The target is a mitochondrial pentatricopeptide repeat-containing protein from Sesamum, or possibly one domain of it: MRWPAVCSTPSSLARHCRALMRSCARHSVLGTGQKLHATVITSGLLDLPKTFLRNVILHMYAACGDVLAARKLFDEIPITQKDTVDWTMLMDCYSRGGLSMDALSLFVSMRREGY

The starting binder is a nanobody of 120 residues: EVQLVESGGGLVQPGGSLRLSCTTSTSSLSIYDRGWYRQAPGKQRELVASILAFDIKVYADSMKGRFTISRDNARNTVFLEMNNLTTEDTAVYYCNAMVELPDGSDEEYWGQGTQVTVSS

Modelled complex:
């Protein structure tokens, strides 16, 4: 995937990638989301502070039903950087996939952490 | 605020073609996802096609190959070219836009809709 020249700074590129990832989640286009994830990694954007790219990528995988990828990103996000949406989207992904015990386990963990 | 105005709907025979247009009001807001949805009588509104950041296009599976989304940035307009229409394509077609607000939140805007009727 080739980035347009209009994204002249890493911060601007990260913002556009965040928007595109939210669109991939909205439209459940896993393939596009996966390609964007790979490009975000190779562009070094995950190293930038305060972009919330891991959170948005987690939400995309959860929305698209890729529970393993969603869980991997969930575990990578420090607890201090998680928010309620990170927990609820992963729980919903488990539930839709028929993994009710995993969803319950995550709910217990969410309540123990004070969410 | 963003305003969306659809045009180009109408009555067409099966096998025919239509081109829908959606013009967006001038805005300083960041519009990053524009698309077309449709709603047939008694059915839920469904995606037809969307044009995303970096000019990435998404089509619902049933529309792929028959419908084409495109844009003219100079005119703030998004188009939907619909070919080989069938009676199953009869619906109200809505333009949609996603905007990122300055605080980073998203806001969704809808047009009023344009009727497409495919009938003999």
């Amino acid at each position: 995937m080739r980035w347009p020249a209009v994204c002249s700074t890493p911060s601007s590129l990260a913002r556009h990638c965040r928007a595109l990832m939210r669109s991939c989640a909205r439209h459940s286009v896993l393939g596009t989301g996966q390609k964007l994830h790979a490009t975000v990694i190779t562009s070094g954007l995950l190293d930038l502070p305060k972009t919330f790219l891991r959170n948005v990528i987690l939400h995309m995988y959860a929305a698209c039903g890729d529970v393993l990828a969603a869980r991997k990103l969930f575990d990578e996000i420090p607890i201090t950087q998680k928010d309620t949406v990170d927990w609820t989207m992963l729980m919903d992904c488990y539930s839709r996939g028929g993994l009710s015990m995993d969803a319950l386990s995550l709910f217990v963990s969410m309540r123990r952490e004070g969410y | 605020e963003v305003q969306l105005v659809e045009s180009g709907g109408g009555l067409v025979q099966p096998g025919g073609s239509l081109r829908l247009s959606c013009t967006t009001s001038t805005s300083s807001l960041s519009i990053y996802d524009r698309g077309w949805y449709r709603q047939a009588p008694g059915k839920q509104r469904e995606l037809v096609a969307s044009i995303l950041a970096f000019d990435i296009k998404v089509y619902a599976d049933s529309m792929k190959g028959r419908f084409t989304i495109s844009r003219d940035n100079a005119r703030n307009t998004v188009f939907l070219e619909m070919n080989n229409l069938t009676t199953e394509d009869t619906a109200v077609y809505y333009c949609n836009a996603m905007v990122e607000l300055p605080d980073g939140s998203d806001e969704e805007y809808w047009g009023q809709g344009t009727q497409v009727t495919v009938s003999s």

The site on the target is largely helical and rich in positive charge. Arg15, Arg18, Arg22 and Arg26 lie among His16, Ala19, Leu20, Ser23, His27 and Thr32, with Trp3, Pro4, Cys7, Lys50 and Phe52 in loops. Numbering runs sequentially along each chain and follows no antibody scheme. All structures and effects described here come from computation, and none has been measured. Each variant is made from the best design so far, the incumbent, and compared with it.

The first variant, I56V with V58W in CDR2, is predicted to destabilize the complex greatly. Ile56 originally rests against the target's Met1 and Leu20, and Val58 against its Val29. The variant has no reliable placement, so either the shortened side chain or the bulky indole could be responsible.

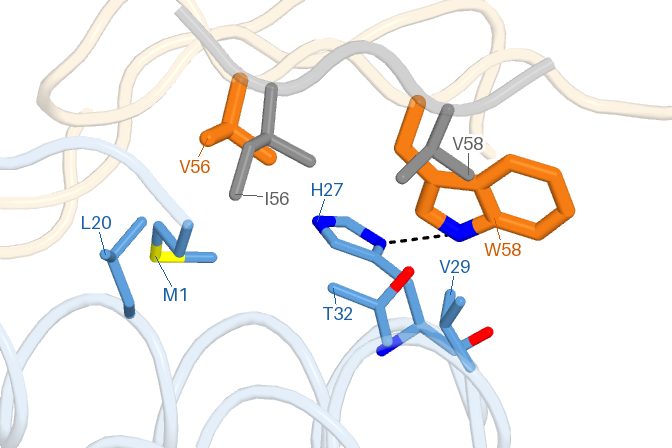
V58W and I56V near the target's Met1, Leu20 and Val29, with old side chains gray, new ones orange and target residues blue. In every panel, a dashed line is a polar contact in that particular model; some don't hold up in repeat predictions, and the text doesn't count them.

M98L and E108D, in CDR3, give what is expected to be a weaker binder. Both positions keep their contact with the target's Arg26, but the binder's Asp33 loses its salt bridge to that arginine, and Glu100 its bridge to the target's Arg18. Even conservative replacements can apparently disturb neighboring charge pairs.

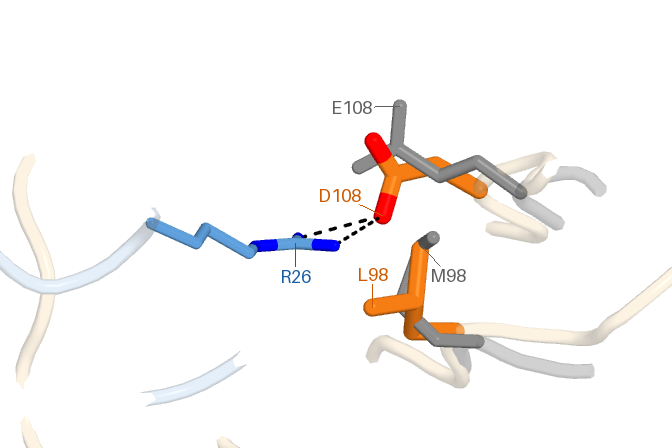
M98L and E108D beside the target's Arg26.

With D33W, S50H and F54V, binding is far less likely, by the model. Asp33 in CDR1 had engaged the target's Ser23, Arg26 and His27. In CDR2, Ser50 had touched that histidine, and Phe54 had covered a broad patch including the target's Trp3, Pro4 and Leu20. Polar and nonpolar contacts are altered at once, and no credible complex emerges.

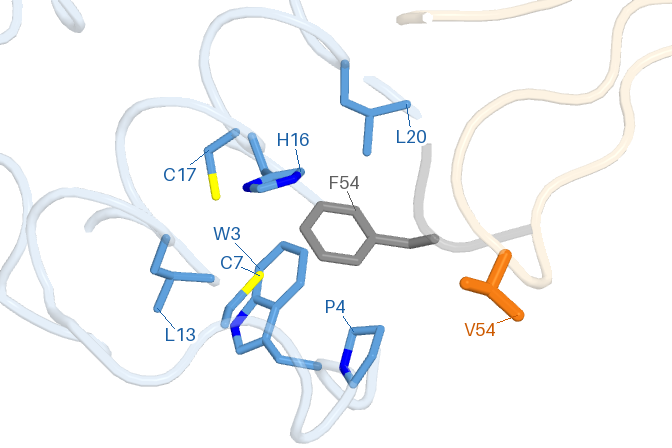
F54V laid onto the earlier pose, near the target's Trp3, Pro4, His16 and Leu20.

G104E and D106K, in CDR3, leave predicted stability about unchanged. Glu104 loses the backbone hydrogen bond that glycine made to the target's Arg22, and Lys106 puts a positive charge against that arginine in place of a salt bridge. The contacts do not explain why this is tolerated.

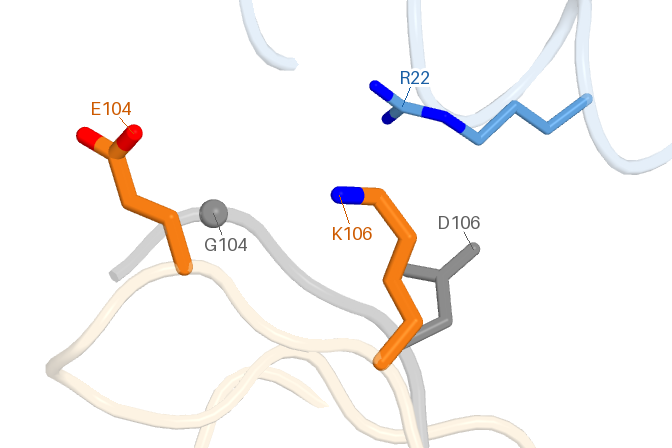
D106K and G104E around the target's Arg22.

For Y32M with L52E, the predicted effect is strongly negative, and the binding geometry is uncertain. Tyr32 in CDR1 had leaned on the target's Ala19, and Leu52 in CDR2 on its Leu20 and Ser23. Burying a carboxylate beside a leucine is plausibly costly, although the replacements are not tested separately.

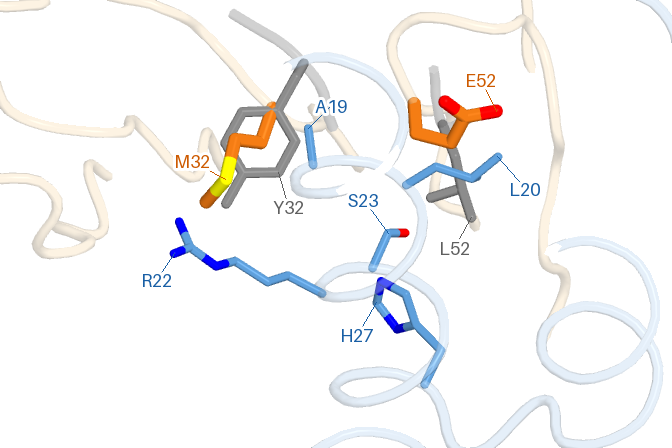
Y32M and L52E near the target's Ala19, Leu20 and Ser23.

The pair L52I and G104D is predicted to destabilize the complex. Asp104 trades the backbone bond to the target's Arg22 for a salt bridge to its Arg18. Ile52 still meets the target's Ser23, but both it and the binder's Ile56 lose the target's Leu20. The new charge pair may not repay the lost nonpolar contact.

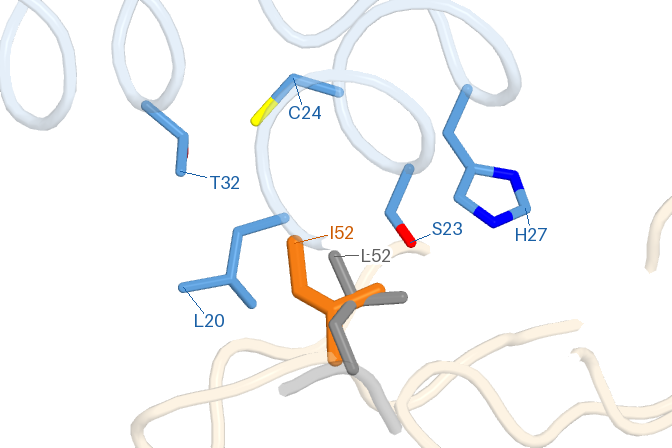
L52I beside the target's Leu20 and Ser23.

A much weaker binder is expected from I56G with D106F. Glycine removes the side chain that reached the target's Met1 and Leu20, and phenylalanine cannot form a salt bridge with its Arg22. The model finds no dependable arrangement of the two chains.

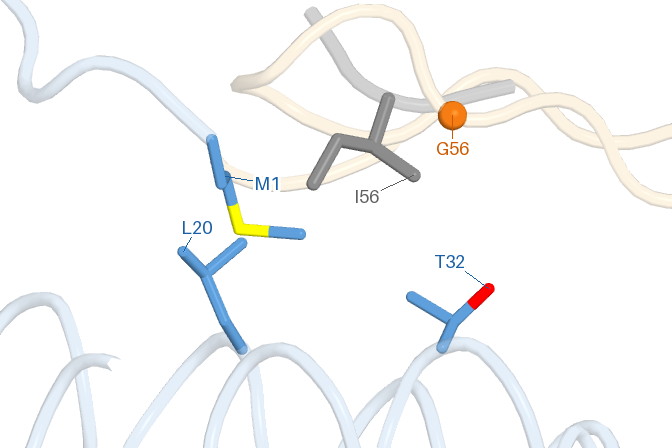
I56G near the target's Met1, Leu20 and Thr32.

D33S together with N96G makes binding much less likely, by the model, and leaves the pose unresolved. Asp33 and the CDR3 residue Asn96 had both bonded to the target's Arg26. Serine lacks the charge and glycine has no side chain, so this arginine probably loses important partners.

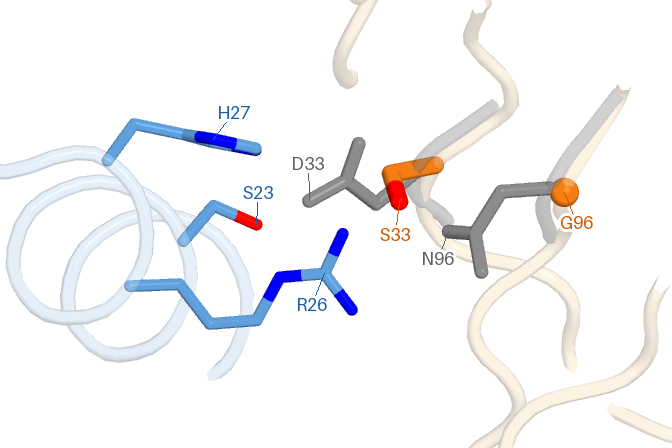
D33S and N96G laid onto the earlier pose, by the target's Ser23, Arg26 and His27.

The predicted effect of S30N with V58I is roughly neutral. Asn30 in CDR1 grazes the target's Ala19, and Ile58 adds the target's His27 to the existing contact with Val29. Meanwhile CDR3 loses a salt bridge to the target's Arg18 and a backbone bond to its Arg22, so gains and losses may cancel.

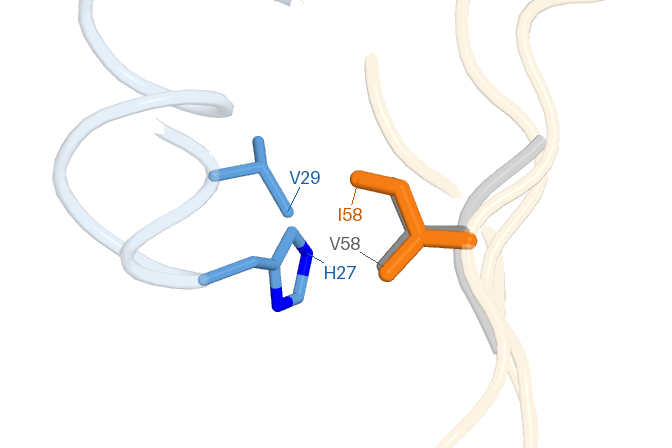
V58I beside the target's His27 and Val29.

Y32A, D33G and E100L are predicted to destabilize the complex severely. They remove the ring that met the target's Ala19 and the carboxylates paired with its Arg26 and Arg18. No trustworthy pose remains, possibly because the binder now offers too little to this basic surface.

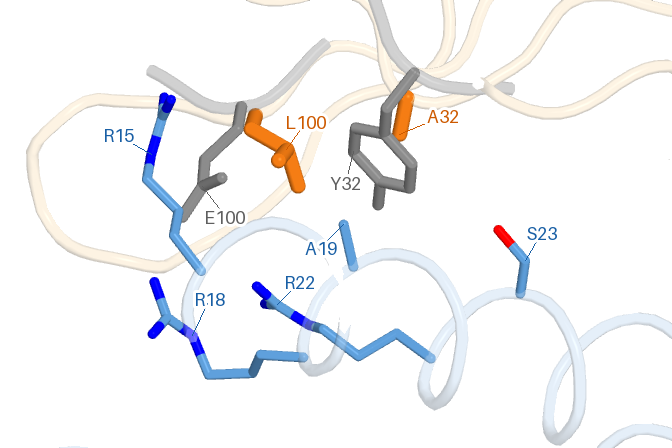
E100L and Y32A laid onto the earlier pose, near the target's Arg18, Ala19 and Arg22.

The variant with S50I and L52V is expected to be a far weaker binder, and cannot be placed with confidence. Isoleucine might crowd the target's His27, where serine fitted, while valine may fall short of its Leu20. Keeping position 52 hydrophobic is evidently no guarantee of fit.

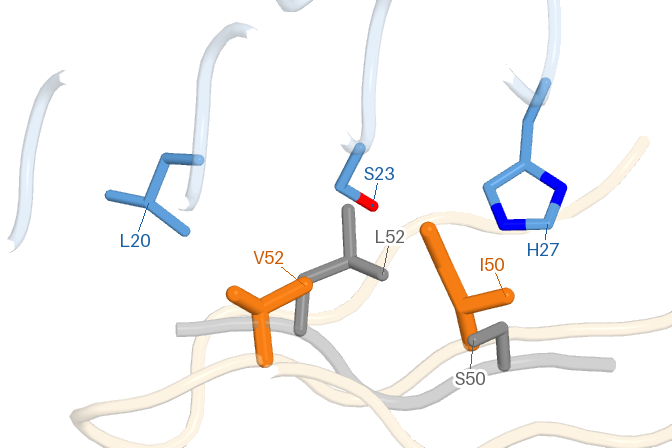
L52V and S50I near the target's Leu20, Ser23 and His27.

Y32D with G104I is predicted to stabilize the complex. Asp32 keeps the contact with the target's Ala19 and adds a salt bridge to its Arg15, which also gains a hydrogen bond from the binder's Ser30. Ile104 preserves the backbone bond to the target's Arg22 while lying against its Arg18 and Phe52. Arginine has a hydrocarbon stem as well as a charged tip, so both kinds of partner can suit it. This variant becomes the incumbent.

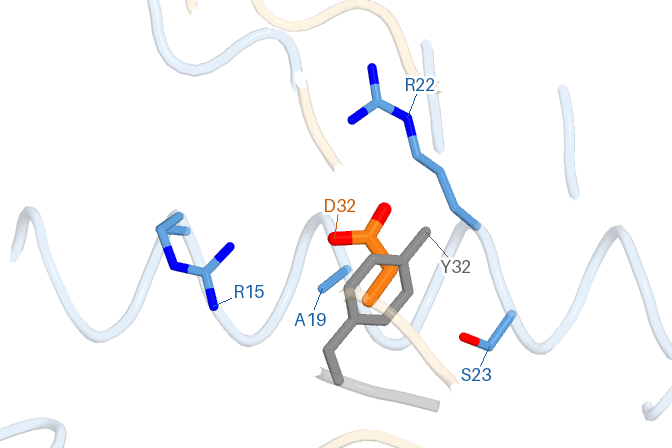
Y32D beside the target's Arg15 and Ala19.

For D32F, F54L and E100D, the predicted effect is negative. Phe32 gives up the salt bridge to the target's Arg15, while Asp100 retains the arginine pairings of glutamate. Leu54 reaches the target's Met1 and holds Trp3 and Leu20, but loses Pro4, Cys7, His16 and Cys17. A flat ring seems to cover this patch better.

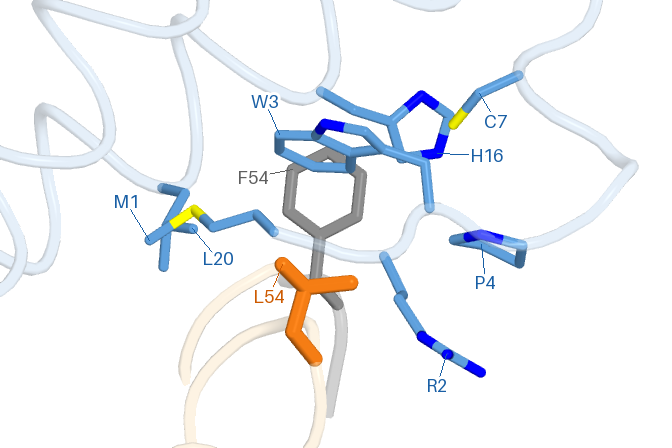
F54L among the target's Met1, Trp3, Pro4, His16 and Leu20.

A53V in CDR2 with M98W yields what is expected to be a stronger binder. Val53 meets the target's His16, where alanine met Leu20, and Trp98 takes over the contact with the target's Arg26. An indole offers arginine a broad, electron-rich face, which may contribute. The target's His27 exchanges the binder's Ser50 for Leu52 and Val58. Both replacements are carried forward.

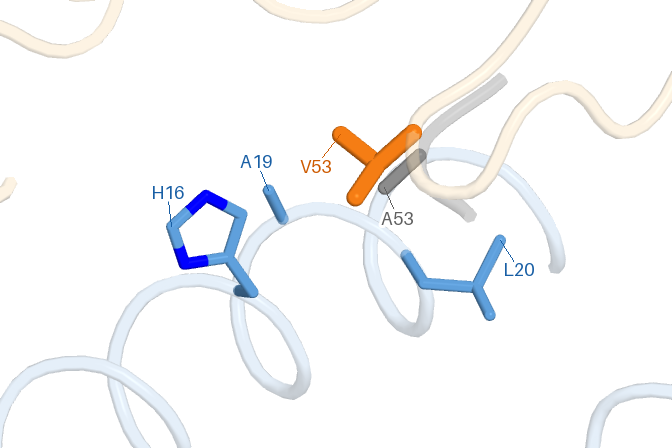
A53V near the target's His16, Ala19 and Leu20.

With S30L and D106Y, the binder is less likely to bind, by the model. Leu30 makes fuller contact with the target's Arg15 than serine did. Tyr106 stays against the target's Arg22 but forfeits the salt bridges to it and to Arg26, a loss the added packing may not offset.

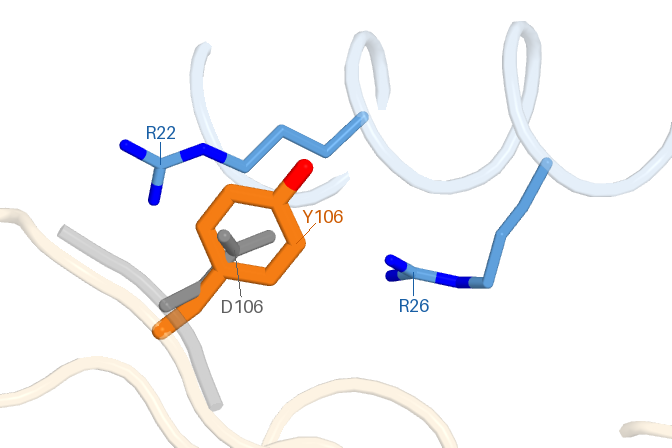
D106Y beside the target's Arg22 and Arg26.

The predicted effect of S30G, D33E and D55G is positive, and all three enter the incumbent. The longer Glu33 keeps the bonds to the target's Ser23 and Arg26 and restores one to its His27. Neither glycine makes lasting contact, though they may let CDR1 and CDR2 adjust. The binder's Ile31 now meets the target's Arg15 and His16, and Val53 its Ala19. Asp32 loses its salt bridge, which therefore appears dispensable.

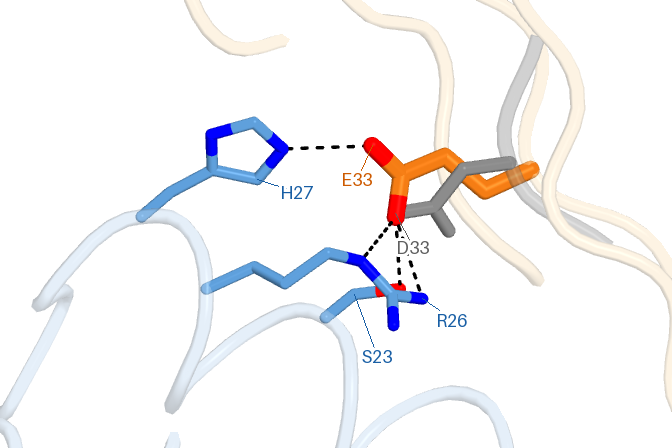
D33E with the target's Ser23, Arg26 and His27.

I31Y, I104H and D106I are predicted to destabilize the complex markedly. The pose shifts, and Tyr31 moves from the target's Arg15 toward its Ala19 and Leu20. His104 bonds to the target's Arg15 but leaves Arg18, Arg22 and Phe52, while Ile106 exchanges its salt bridges for contact with the target's Ala19. The new interactions seem a poor substitute for the old ones.

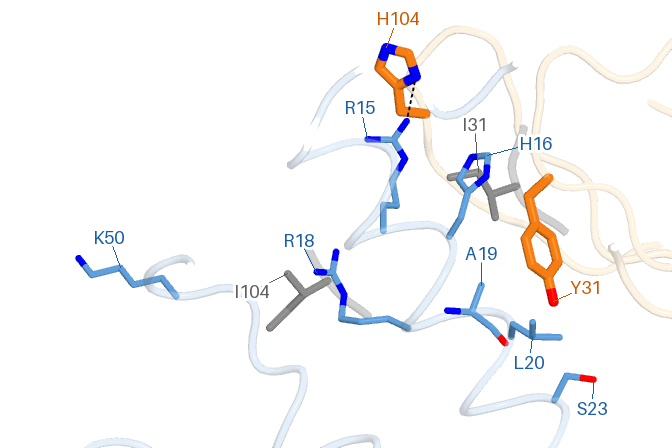
I31Y and I104H near the target's Arg15, His16, Arg18 and Ala19.

I56K with W98L is expected to give a much weaker binder. Lys56 leaves the target's Leu20 and only brushes its Thr32. Leu98 still touches the target's Arg26, but without an aromatic face. The lost hydrophobic contact, the lost ring and the added positive charge could each matter.

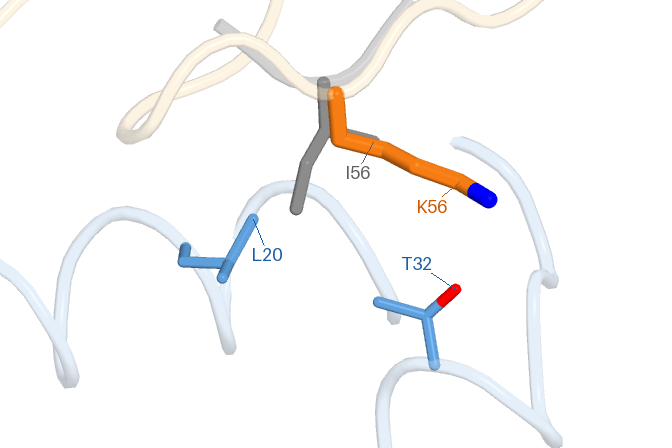
I56K near the target's Leu20 and Thr32.

For I104L with D106L, the predicted effect is strongly negative. Leu104 lies against the target's Arg15, away from Arg18, Arg22 and Phe52, and Leu106 merely skims its Ala19. The binder's Glu100 also loses its bridge to the target's Arg18. CDR3 appears to be dislodged, though by which replacement is unclear.

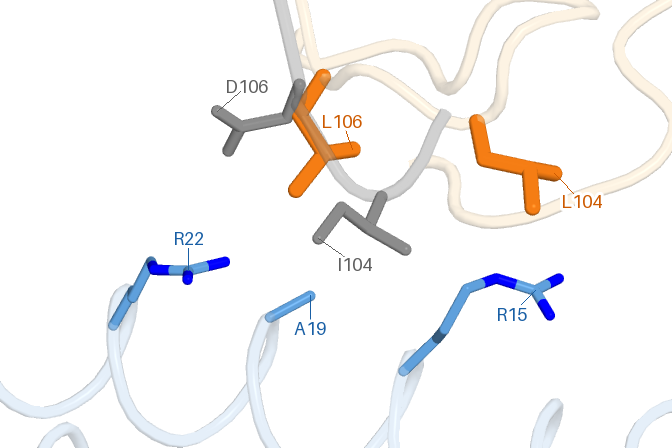
I104L and D106L near the target's Arg15, Ala19 and Arg22, with the old binder laid onto the new pose.

The best design overall carries S30G, Y32D, D33E, A53V, D55G, M98W and G104I. It has a confidently modelled interface and is expected to be a far stronger binder than the starting nanobody.

Its sequence is: EVQLVESGGGLVQPGGSLRLSCTTSTSSLGIDERGWYRQAPGKQRELVASILVFGIKVYADSMKGRFTISRDNARNTVFLEMNNLTTEDTAVYYCNAWVELPDISDEEYWGQGTQVTVSS

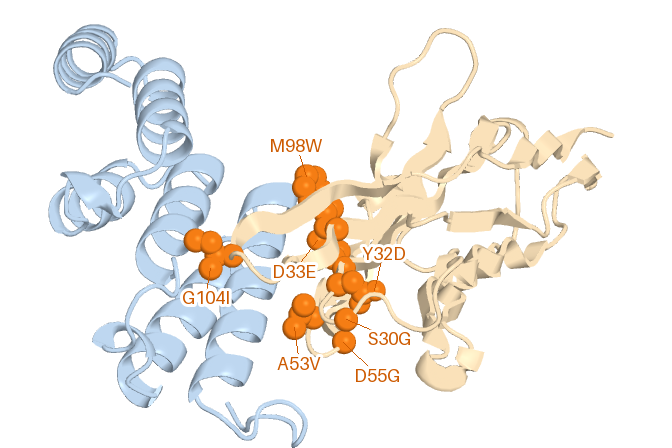
The final complex, with the target pale blue, the binder pale orange and side chains that differ from the start as orange spheres.

The predictions favor a binder that answers the target's arginines with both charge and packing. Position 33 calls for a carboxylate, with glutamate in the best design, to join the target's Ser23, Arg26 and His27. Glu100 and Asp106 pair with the target's Arg18, Arg22 and Arg26. Alongside them, Trp98 lies against the target's Arg26, and Ile104 against its Arg18 and Phe52.

The nonpolar part of the site favors a closely fitted CDR2. Leu52, Val53, Phe54 and Ile56 surround the target's Leu20, and the phenylalanine ring extends to its Trp3, Pro4 and Cys7. The binder's Ile31 meets the target's Arg15 and His16, while Val58 and the framework residue Leu47 flank its His27.

The predictions disfavor removing the acid at binder position 33, shrinking Phe54 or Ile56, exchanging Leu52 even for a similar residue, placing charge at 52 or 56, and using leucine at 98. Hydrophobic or aromatic residues at 106 also fare poorly, although lysine is tolerated there alongside Glu104. Because every variant combines replacements, these preferences are inferences, firmest where several variants agree.